Antibody Fv mutations against a Micromonospora DUF4440 domain-containing protein

The binder covered a surface of the Micromonospora DUF4440 domain-containing protein made of a positively charged helix end, neighbouring strands and loops, and the hydrophobic end of the chain. All structures, and every verdict on whether a mutation helped, hurt or made no difference, came from computation rather than measurement.

Target: MIGAGAVACALVHRDKNEAIRHCQAAISKKLRAPSTAEFTDTIVSRGDSGFGTHYYDVAGTVDAQNGFGAMVRGEYTCELTQRPDGQWLVTSTRVL

Starting Fv: VH: EVQLVESGGGLVQPGGSLRLSCAASGFIVSYYKFSWVRQAPGKGLEWVASIDFKDGSTDYADSVKGRFTISADTSKNTAYLQMNSLRAEDTAVYYCARYNGLLGALDLWGQGTLVTVSS VL: DIQMTQSPSSLSASVGDRVTITCRASQDIDIELAWYQQKPGKAPKLLIYSADKLQSGVPSRFSGSGSGTDFTLTISSLQPEDFATYYCQQSYTTSLTFGQGTKVEIK

This is the structural model for those sequences.
Amino acid sequence: MIGAGAVACALVHRDKNEAIRHCQAAISKKLRAPSTAEFTDTIVSRGDSGFGTHYYDVAGTVDAQNGFGAMVRGEYTCELTQRPDGQWLVTSTRVL
Amino acid sequence: EVQLVESGGGLVQPGGSLRLSCAASGFIVSYYKFSWVRQAPGKGLEWVASIDFKDGSTDYADSVKGRFTISADTSKNTAYLQMNSLRAEDTAVYYCARYNGLLGALDLWGQGTLVTVSS
Amino acid sequence: DIQMTQSPSSLSASVGDRVTITCRASQDIDIELAWYQQKPGKAPKLLIYSADKLQSGVPSRFSGSGSGTDFTLTISSLQPEDFATYYCQQSYTTSLTFGQGTKVEIK
Repeated sequence: MIGAGAVACALVHRDKNEAIRHCQAAISKKLRAPSTAEFTDTIVSRGDSGFGTHYYDVAGTVDAQNGFGAMVRGEYTCELTQRPDGQWLVTSTRVL
Repeated sequence: EVQLVESGGGLVQPGGSLRLSCAASGFIVSYYKFSWVRQAPGKGLEWVASIDFKDGSTDYADSVKGRFTISADTSKNTAYLQMNSLRAEDTAVYYCARYNGLLGALDLWGQGTLVTVSS
Repeated sequence: DIQMTQSPSSLSASVGDRVTITCRASQDIDIELAWYQQKPGKAPKLLIYSADKLQSGVPSRFSGSGSGTDFTLTISSLQPEDFATYYCQQSYTTSLTFGQGTKVEIK
């Protein structure tokens, strides 16, 4: 029986991907060469804190060009909130 | 937990030598360059030297070329500044700072270590 | 070497004032400029990088602007904790250079 469980699982997967997309867009804006950014080793976790709000932590590795055109690597993190109406807020970003 | 800790400062006579250490913790050192930046009493910041932990490449300020050597030991997550032929004008607080190439800036600084060159 | 010249060398201002500090490079450095805050007895702290990007954890009253040779740090509403010396620094070359600093005193 394919039903509500499969749909709910697909929606959670989609929401995690959206959290990653919002995070990486926000991280790119903090880089000196945003268009060169390459993201790898992404980890996302989700938490629920009542009343339909979902919290996301995203972390991973980013490579981008420095001021000399060479690719350099660092780590990044984001904290995000998805409101009950589906709106995304990036509440914290860090490039380490 | 992410930090840089300098050590090795002290009093030394003109012409003497001293080695400073910068111990890094809480991050992957090979992602960064490390810089020594000094500040003479009552004066501004002056960049001294940098080393890339990944490939060992170095850069020096003209004021210290031939006298100072920056080096790194990646197994110890530590950068060093060997200072030879010290002069009175080398008297300063020496900071270790991490250069983040993704930002193009020194985004992490140690507390500094004082070097006094005096007769 | 690229020389960085800050203006003014010092200033006094009241809490709530808008403060502007300028930095001029001796050659075009595109946007490769950072601003640091240093309080007496403390290490410098990164405020702004890439001319106009705010470092994580830095209050939004700080902003940067400029490209090429002329750069500005602005504090939109000066607070008591903003008493400090401010430095610009270019990273256009591997021989990093700092401006001479601007001391901001709170009246």

Residues were numbered sequentially along each chain, not by an antibody scheme, with VH and VL marking the binder's. At the start, VH L102 lay among target L31, A64, V72, G74 and V95, and VH L103 rested on target V95. VH Y32 and N100 hydrogen-bonded to the backbone of target L96, while VL reached target K29, K30, R32, F68 and T93. Each step was made on, and compared with, the baseline: the best design up to that point.

Step 1. VH Y31→W, in CDR-H1, left predicted binding about the same. The tyrosine had lain against target R73 and G74, and the larger indole also reached E75. VH L102 picked up target R73, while VL K53 lost its hydrogen bond to the target K29 backbone. Either aromatic ring seemed acceptable, and the baseline kept tyrosine.

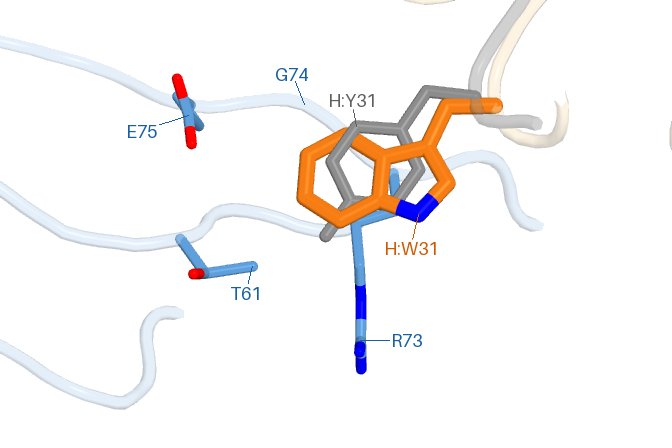
VH Y31→W, with the old side chain in gray, the new one in orange and target T61, R73, G74 and E75 in blue. These views use one predicted model apiece and draw its polar contacts as dashes; a bond that most other predictions lack is treated as absent in the text.

Step 2. With VH G104→Q, in CDR-H3, the modelled interaction got stronger. Glycine had only grazed target R32, whereas glutamine lay against target N66 and hydrogen-bonded to the G67 backbone. Target R32 gained a salt bridge from VL D30 and contact with VL I31, although its backbone hydrogen bond with VH L102 was lost, as were some VL contacts with target K29 and K30. A polar side chain long enough to reach the target loop probably helped, and this design became the baseline.

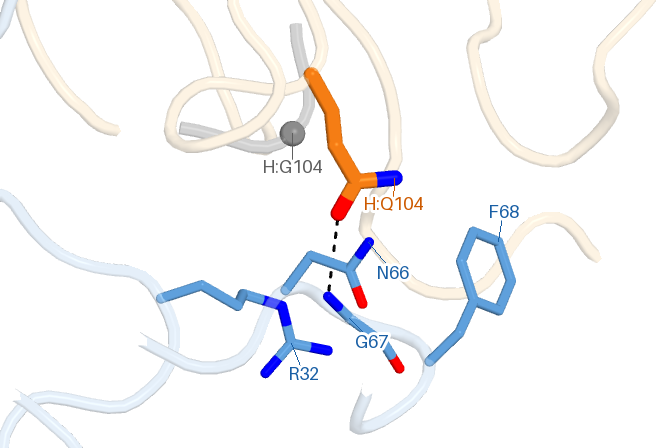
VH G104→Q beside target R32, N66, G67 and F68.

Step 3. VL S50→W in CDR-L2 and VL Y92→V in CDR-L3 together ranked far lower and were dropped. The original residues had only brushed target R32 and F68, respectively, and the variant could not be placed reliably on the target. Tryptophan may have crowded the interface, but neither mutation was tested alone.

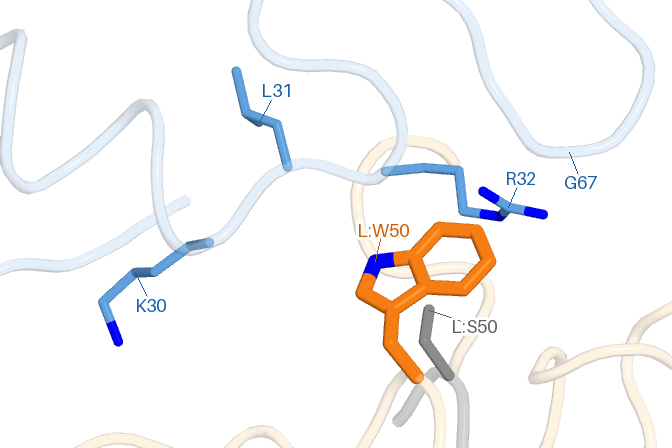
VL S50→W with target K30, L31, R32 and G67.

Step 4. Predicted affinity decreased with VH F27→L and VH Y31→V, both in CDR-H1. Position 27 had no lasting target contact before or after. Valine at 31 scarcely reached target R73, where the baseline tyrosine covered R73, G74 and E75, and a new hydrogen bond from VH N100 to the target V95 backbone did not compensate. Loss of that ring was a plausible cause, though position 27 might have altered the loop's shape. Neither mutation was kept.

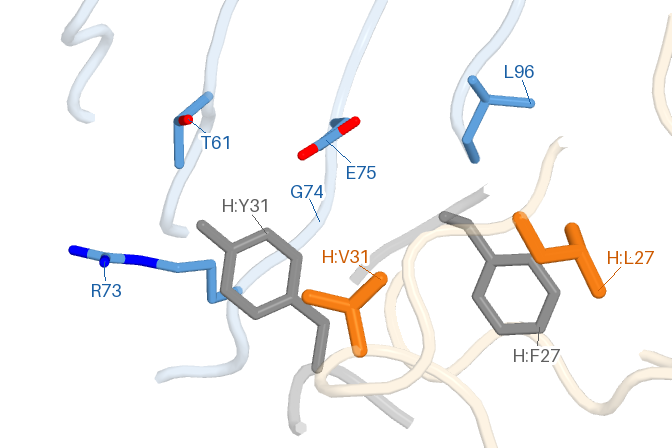
VH Y31→V and F27→L with target R73, G74, E75 and L96.

Step 5. VL D30→W, in CDR-L1, made predicted binding much weaker and was discarded. The aspartate had formed a salt bridge with target R32, which a bulky, neutral indole could not replace. No dependable complex emerged, so the importance of that charge remained an inference.

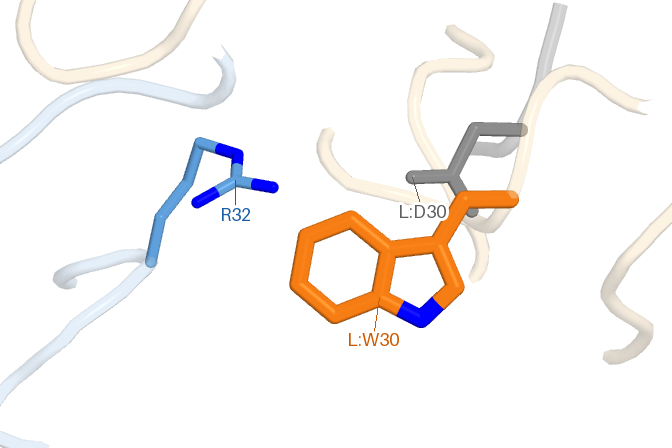
VL D30→W next to target R32.

Step 6. VH Y31→E was far inferior by the score, and tyrosine stayed. The variant's binding position was uncertain. Although glutamate could in principle pair with target R73, it removed the broad ring and brought negative charge near target E75, either of which may have hurt.

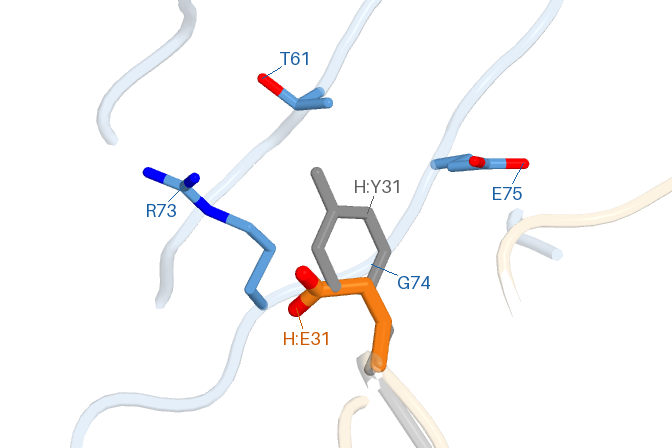
VH Y31→E alongside target R73, G74 and E75.

Step 7. Combining VH Y31→S with VH L103→F, in CDR-H3, made the modelled interaction much weaker. No trustworthy placement was found. Serine was probably too small to cover target R73 through E75, and phenylalanine may have fitted poorly where leucine had met target V95. Their effects could not be separated, and both were set aside.

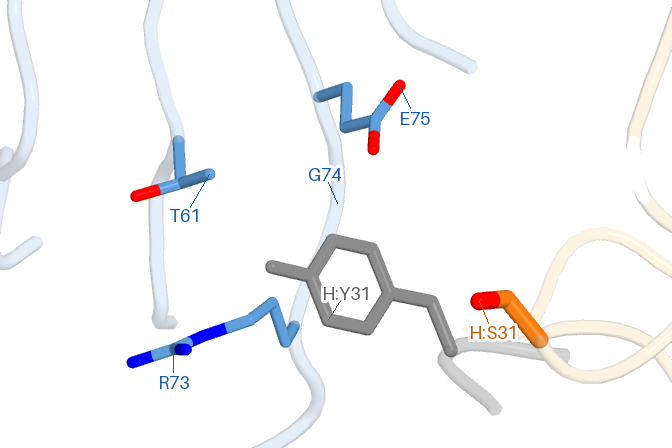
VH Y31→S near target R73, G74 and E75.

Step 8. VH Y32→G, in CDR-H1, ranked lower and was not retained. Tyrosine had both rested on target L96 and hydrogen-bonded to its backbone, and glycine did neither. VH R98 came into contact with target L96, and the VH N100 hydrogen bond shifted from the target L96 backbone to that of V95, apparently an inadequate substitute.

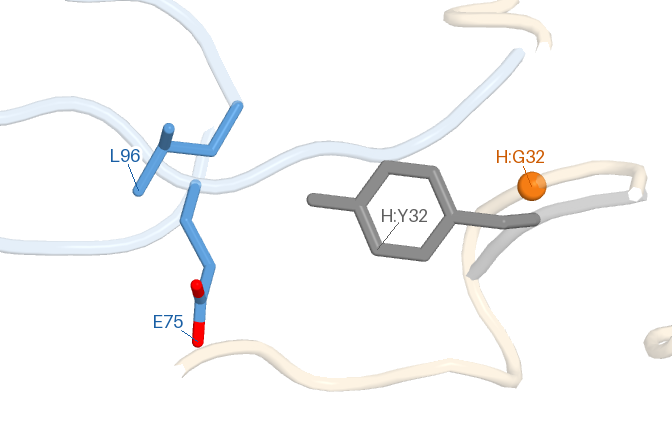
VH Y32→G with target E75 and L96.

Step 9. After VL L96→F, in CDR-L3, predicted affinity decreased sharply, so leucine remained. Neither side chain touched the target consistently, and the contacts did not explain the loss. This position commonly lies between VH and VL, where a larger ring might have disturbed their pairing.

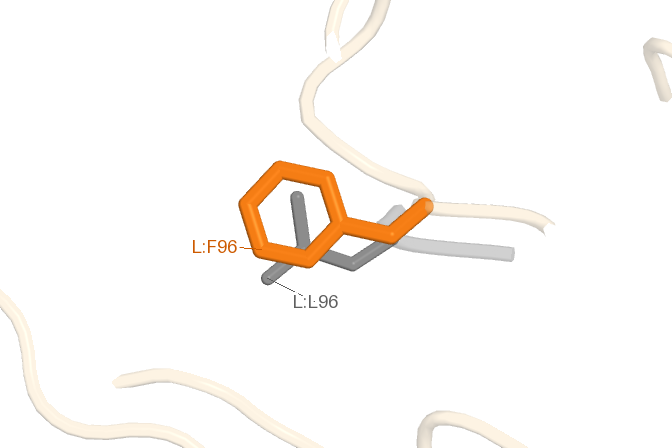
VL L96→F, with no target residue near enough to be drawn.

Step 10. VH G101→R in CDR-H3, paired with VL S50→W, gave much weaker predicted binding and was rejected. The glycine had skimmed target N66 and V72, and the serine target R32. The variant had no reliable binding geometry. Both designs containing VL W50 had fared badly, consistent with crowding, but each carried a second mutation that could have been responsible.

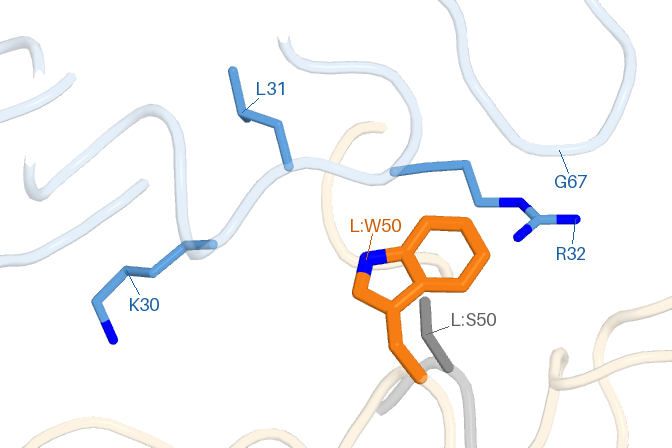
VL S50→W beside target K30, L31, R32 and G67.

Step 11. The design with VL Y49→D in the framework and VL S56→V in CDR-L2 ranked far lower, and the baseline stood. Tyrosine had hydrogen-bonded to the backbone of target K30, and serine to that of target T93. The new complex was too uncertain to interpret, but both mutations removed a hydroxyl donor, which may have loosened this edge of the interface.

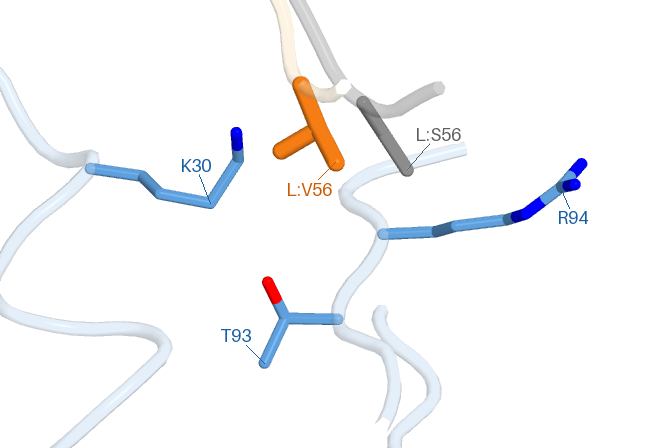
VL S56→V with target K30, T93 and R94.

Step 12. VH Y32→K with VL I31→T, in CDR-L1, proved far inferior by the score and went no further. The pair replaced the ring that held target L96 and the isoleucine lying against target R32. Either loss could have mattered, and no credible arrangement emerged to distinguish them.

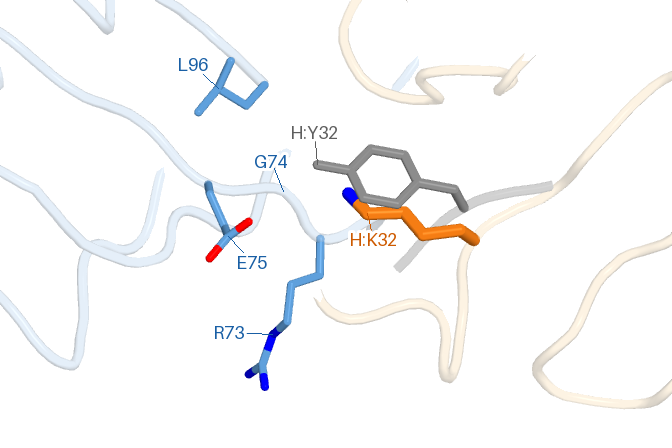
VH Y32→K, laid onto the earlier design's pose, with target R73, G74, E75 and L96.

Step 13. Predicted binding was weaker with VH Y32→F, so tyrosine was kept. Phenylalanine still rested on target L96 but could not hydrogen-bond to its backbone. VH N100 again switched to target V95, and VH L102 lost contact with target R73. Together with step 8, this suggested that the hydroxyl mattered and a ring alone was insufficient.

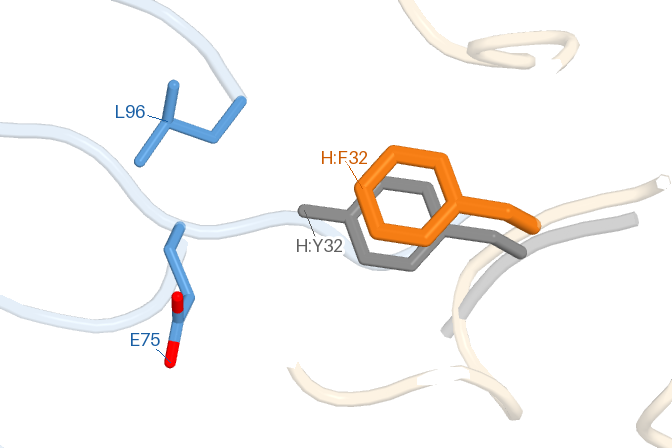
VH Y32→F near target E75 and L96.

Step 14. VL T94→K, in CDR-L3, ranked about level with the baseline and was not adopted. The threonine had touched target F68 in the starting design but had no persistent contact in this baseline, and neither did lysine. The added charge was probably accommodated in solvent.

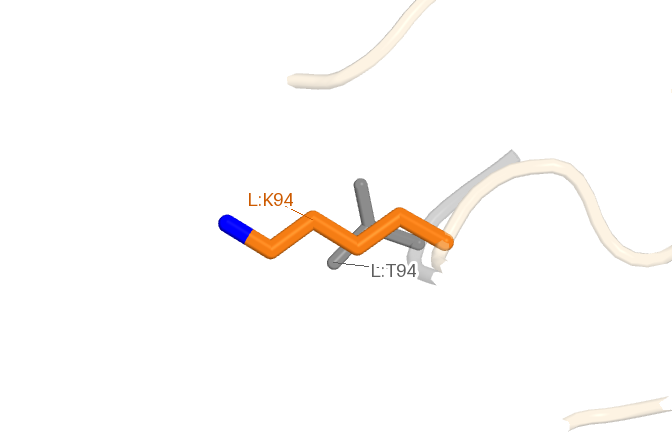
VL T94→K, with no target residue within drawing distance.

Step 15. VH D107→Y in CDR-H3 and VL S91→V in CDR-L3 greatly decreased predicted affinity, and both were dropped. The aspartate had made only glancing contact with target V95 and L96, and the serine with target F68. The variant could not be positioned with confidence, and such marginal contacts offered little explanation.

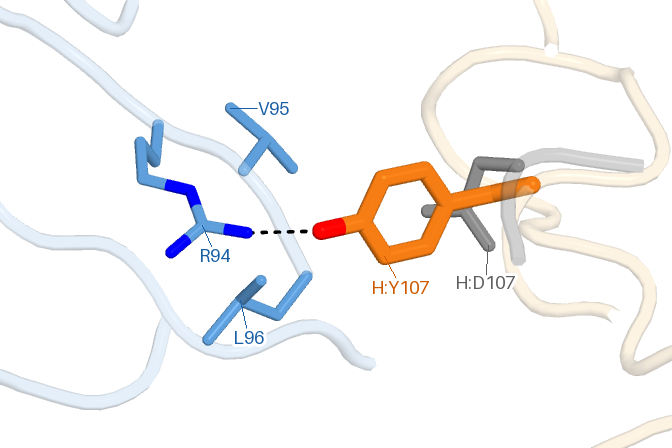
VH D107→Y beside target R94, V95 and L96.

Step 16. With VH I28→V in CDR-H1 and VL S91→P, the modelled interaction got far weaker, leaving the baseline unchanged. Valine made fuller contact with target E75 than isoleucine had, while proline, like serine, only brushed target F68. These contacts did not account for the result. Both pairs that replaced VL S91 had done poorly, hinting at a structural role without isolating it.

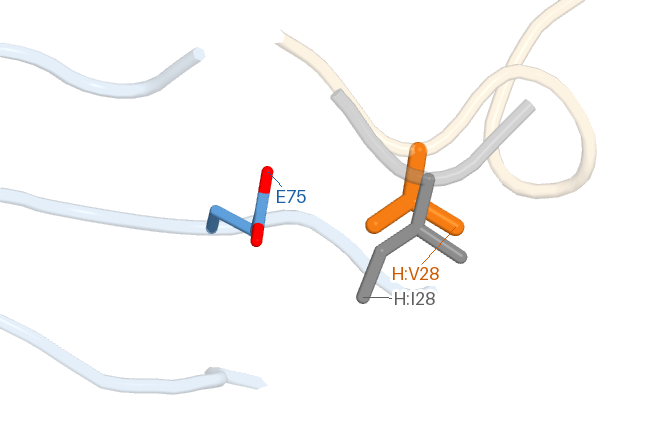
VH I28→V next to target E75.

Step 17. VH Y99→F in CDR-H3 and VL E32→D in CDR-L1 greatly increased predicted affinity, and both entered the baseline. Phenylalanine settled against target F68, where tyrosine had made no stable contact, and the shorter aspartate preserved the salt bridge to target R32. VH L102 regained its backbone hydrogen bond with that arginine, and VH Q104 traded contact with target N66 for R32 and G67. VH Y31 let go of target E75, and VH L102 of target R73. A more hydrophobic ring and a shorter acid may have allowed a closer fit, but the gain could be assigned only to the pair.

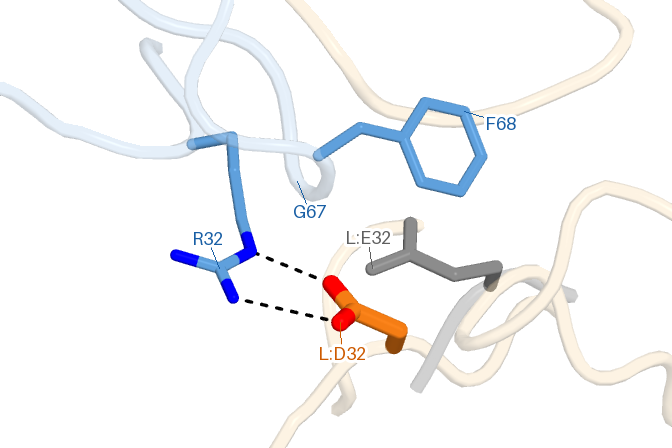
VL E32→D with target R32, G67 and F68.

The best design overall carried VH Y99→F, VH G104→Q and VL E32→D. It ranked far higher than the start, and its interface was predicted with confidence.

Final Fv: VH: EVQLVESGGGLVQPGGSLRLSCAASGFIVSYYKFSWVRQAPGKGLEWVASIDFKDGSTDYADSVKGRFTISADTSKNTAYLQMNSLRAEDTAVYYCARFNGLLQALDLWGQGTLVTVSS VL: DIQMTQSPSSLSASVGDRVTITCRASQDIDIDLAWYQQKPGKAPKLLIYSADKLQSGVPSRFSGSGSGTDFTLTISSLQPEDFATYYCQQSYTTSLTFGQGTKVEIK

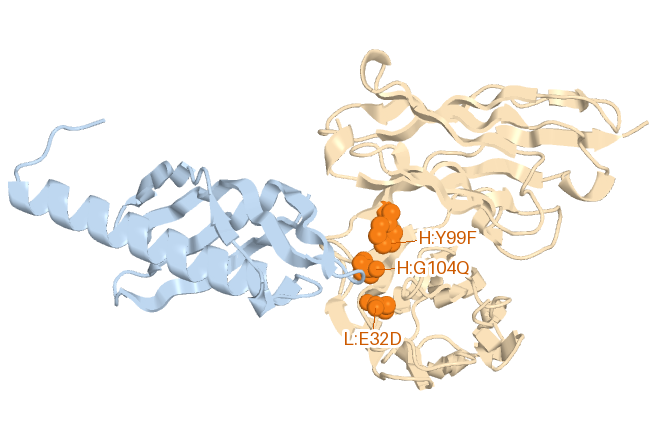
The whole final complex, with the target in pale blue, the binder in pale orange and side chains that differ from the start as orange spheres.

The predictions favored a hydrophobic CDR-H3 centre, with VH L102 among target L31, A64, V72, G74 and V95, VH L103 on V95, and VH F99 on F68. Beside it, they favored glutamine at VH 104 to bond with the target G67 backbone, and aspartates at VL 30 and 32 to pair with target R32, although VL D32 and VH F99 were supported only jointly. CDR-H1 did best with an aromatic ring at VH 31 over target R73 and G74, and with tyrosine at VH 32, which joined VH N100 in holding the target L96 backbone.

The predictions disfavored an acid at VH 31, loss of the VH Y32 hydroxyl, tryptophan at VL 30 and phenylalanine at VL 96. Less directly, paired mutations argued for keeping the hydroxyls of VL Y49 and S56, and for avoiding bulkier or more rigid residues at VH G101, VL S50 and VL S91, even though those three hardly touched the target.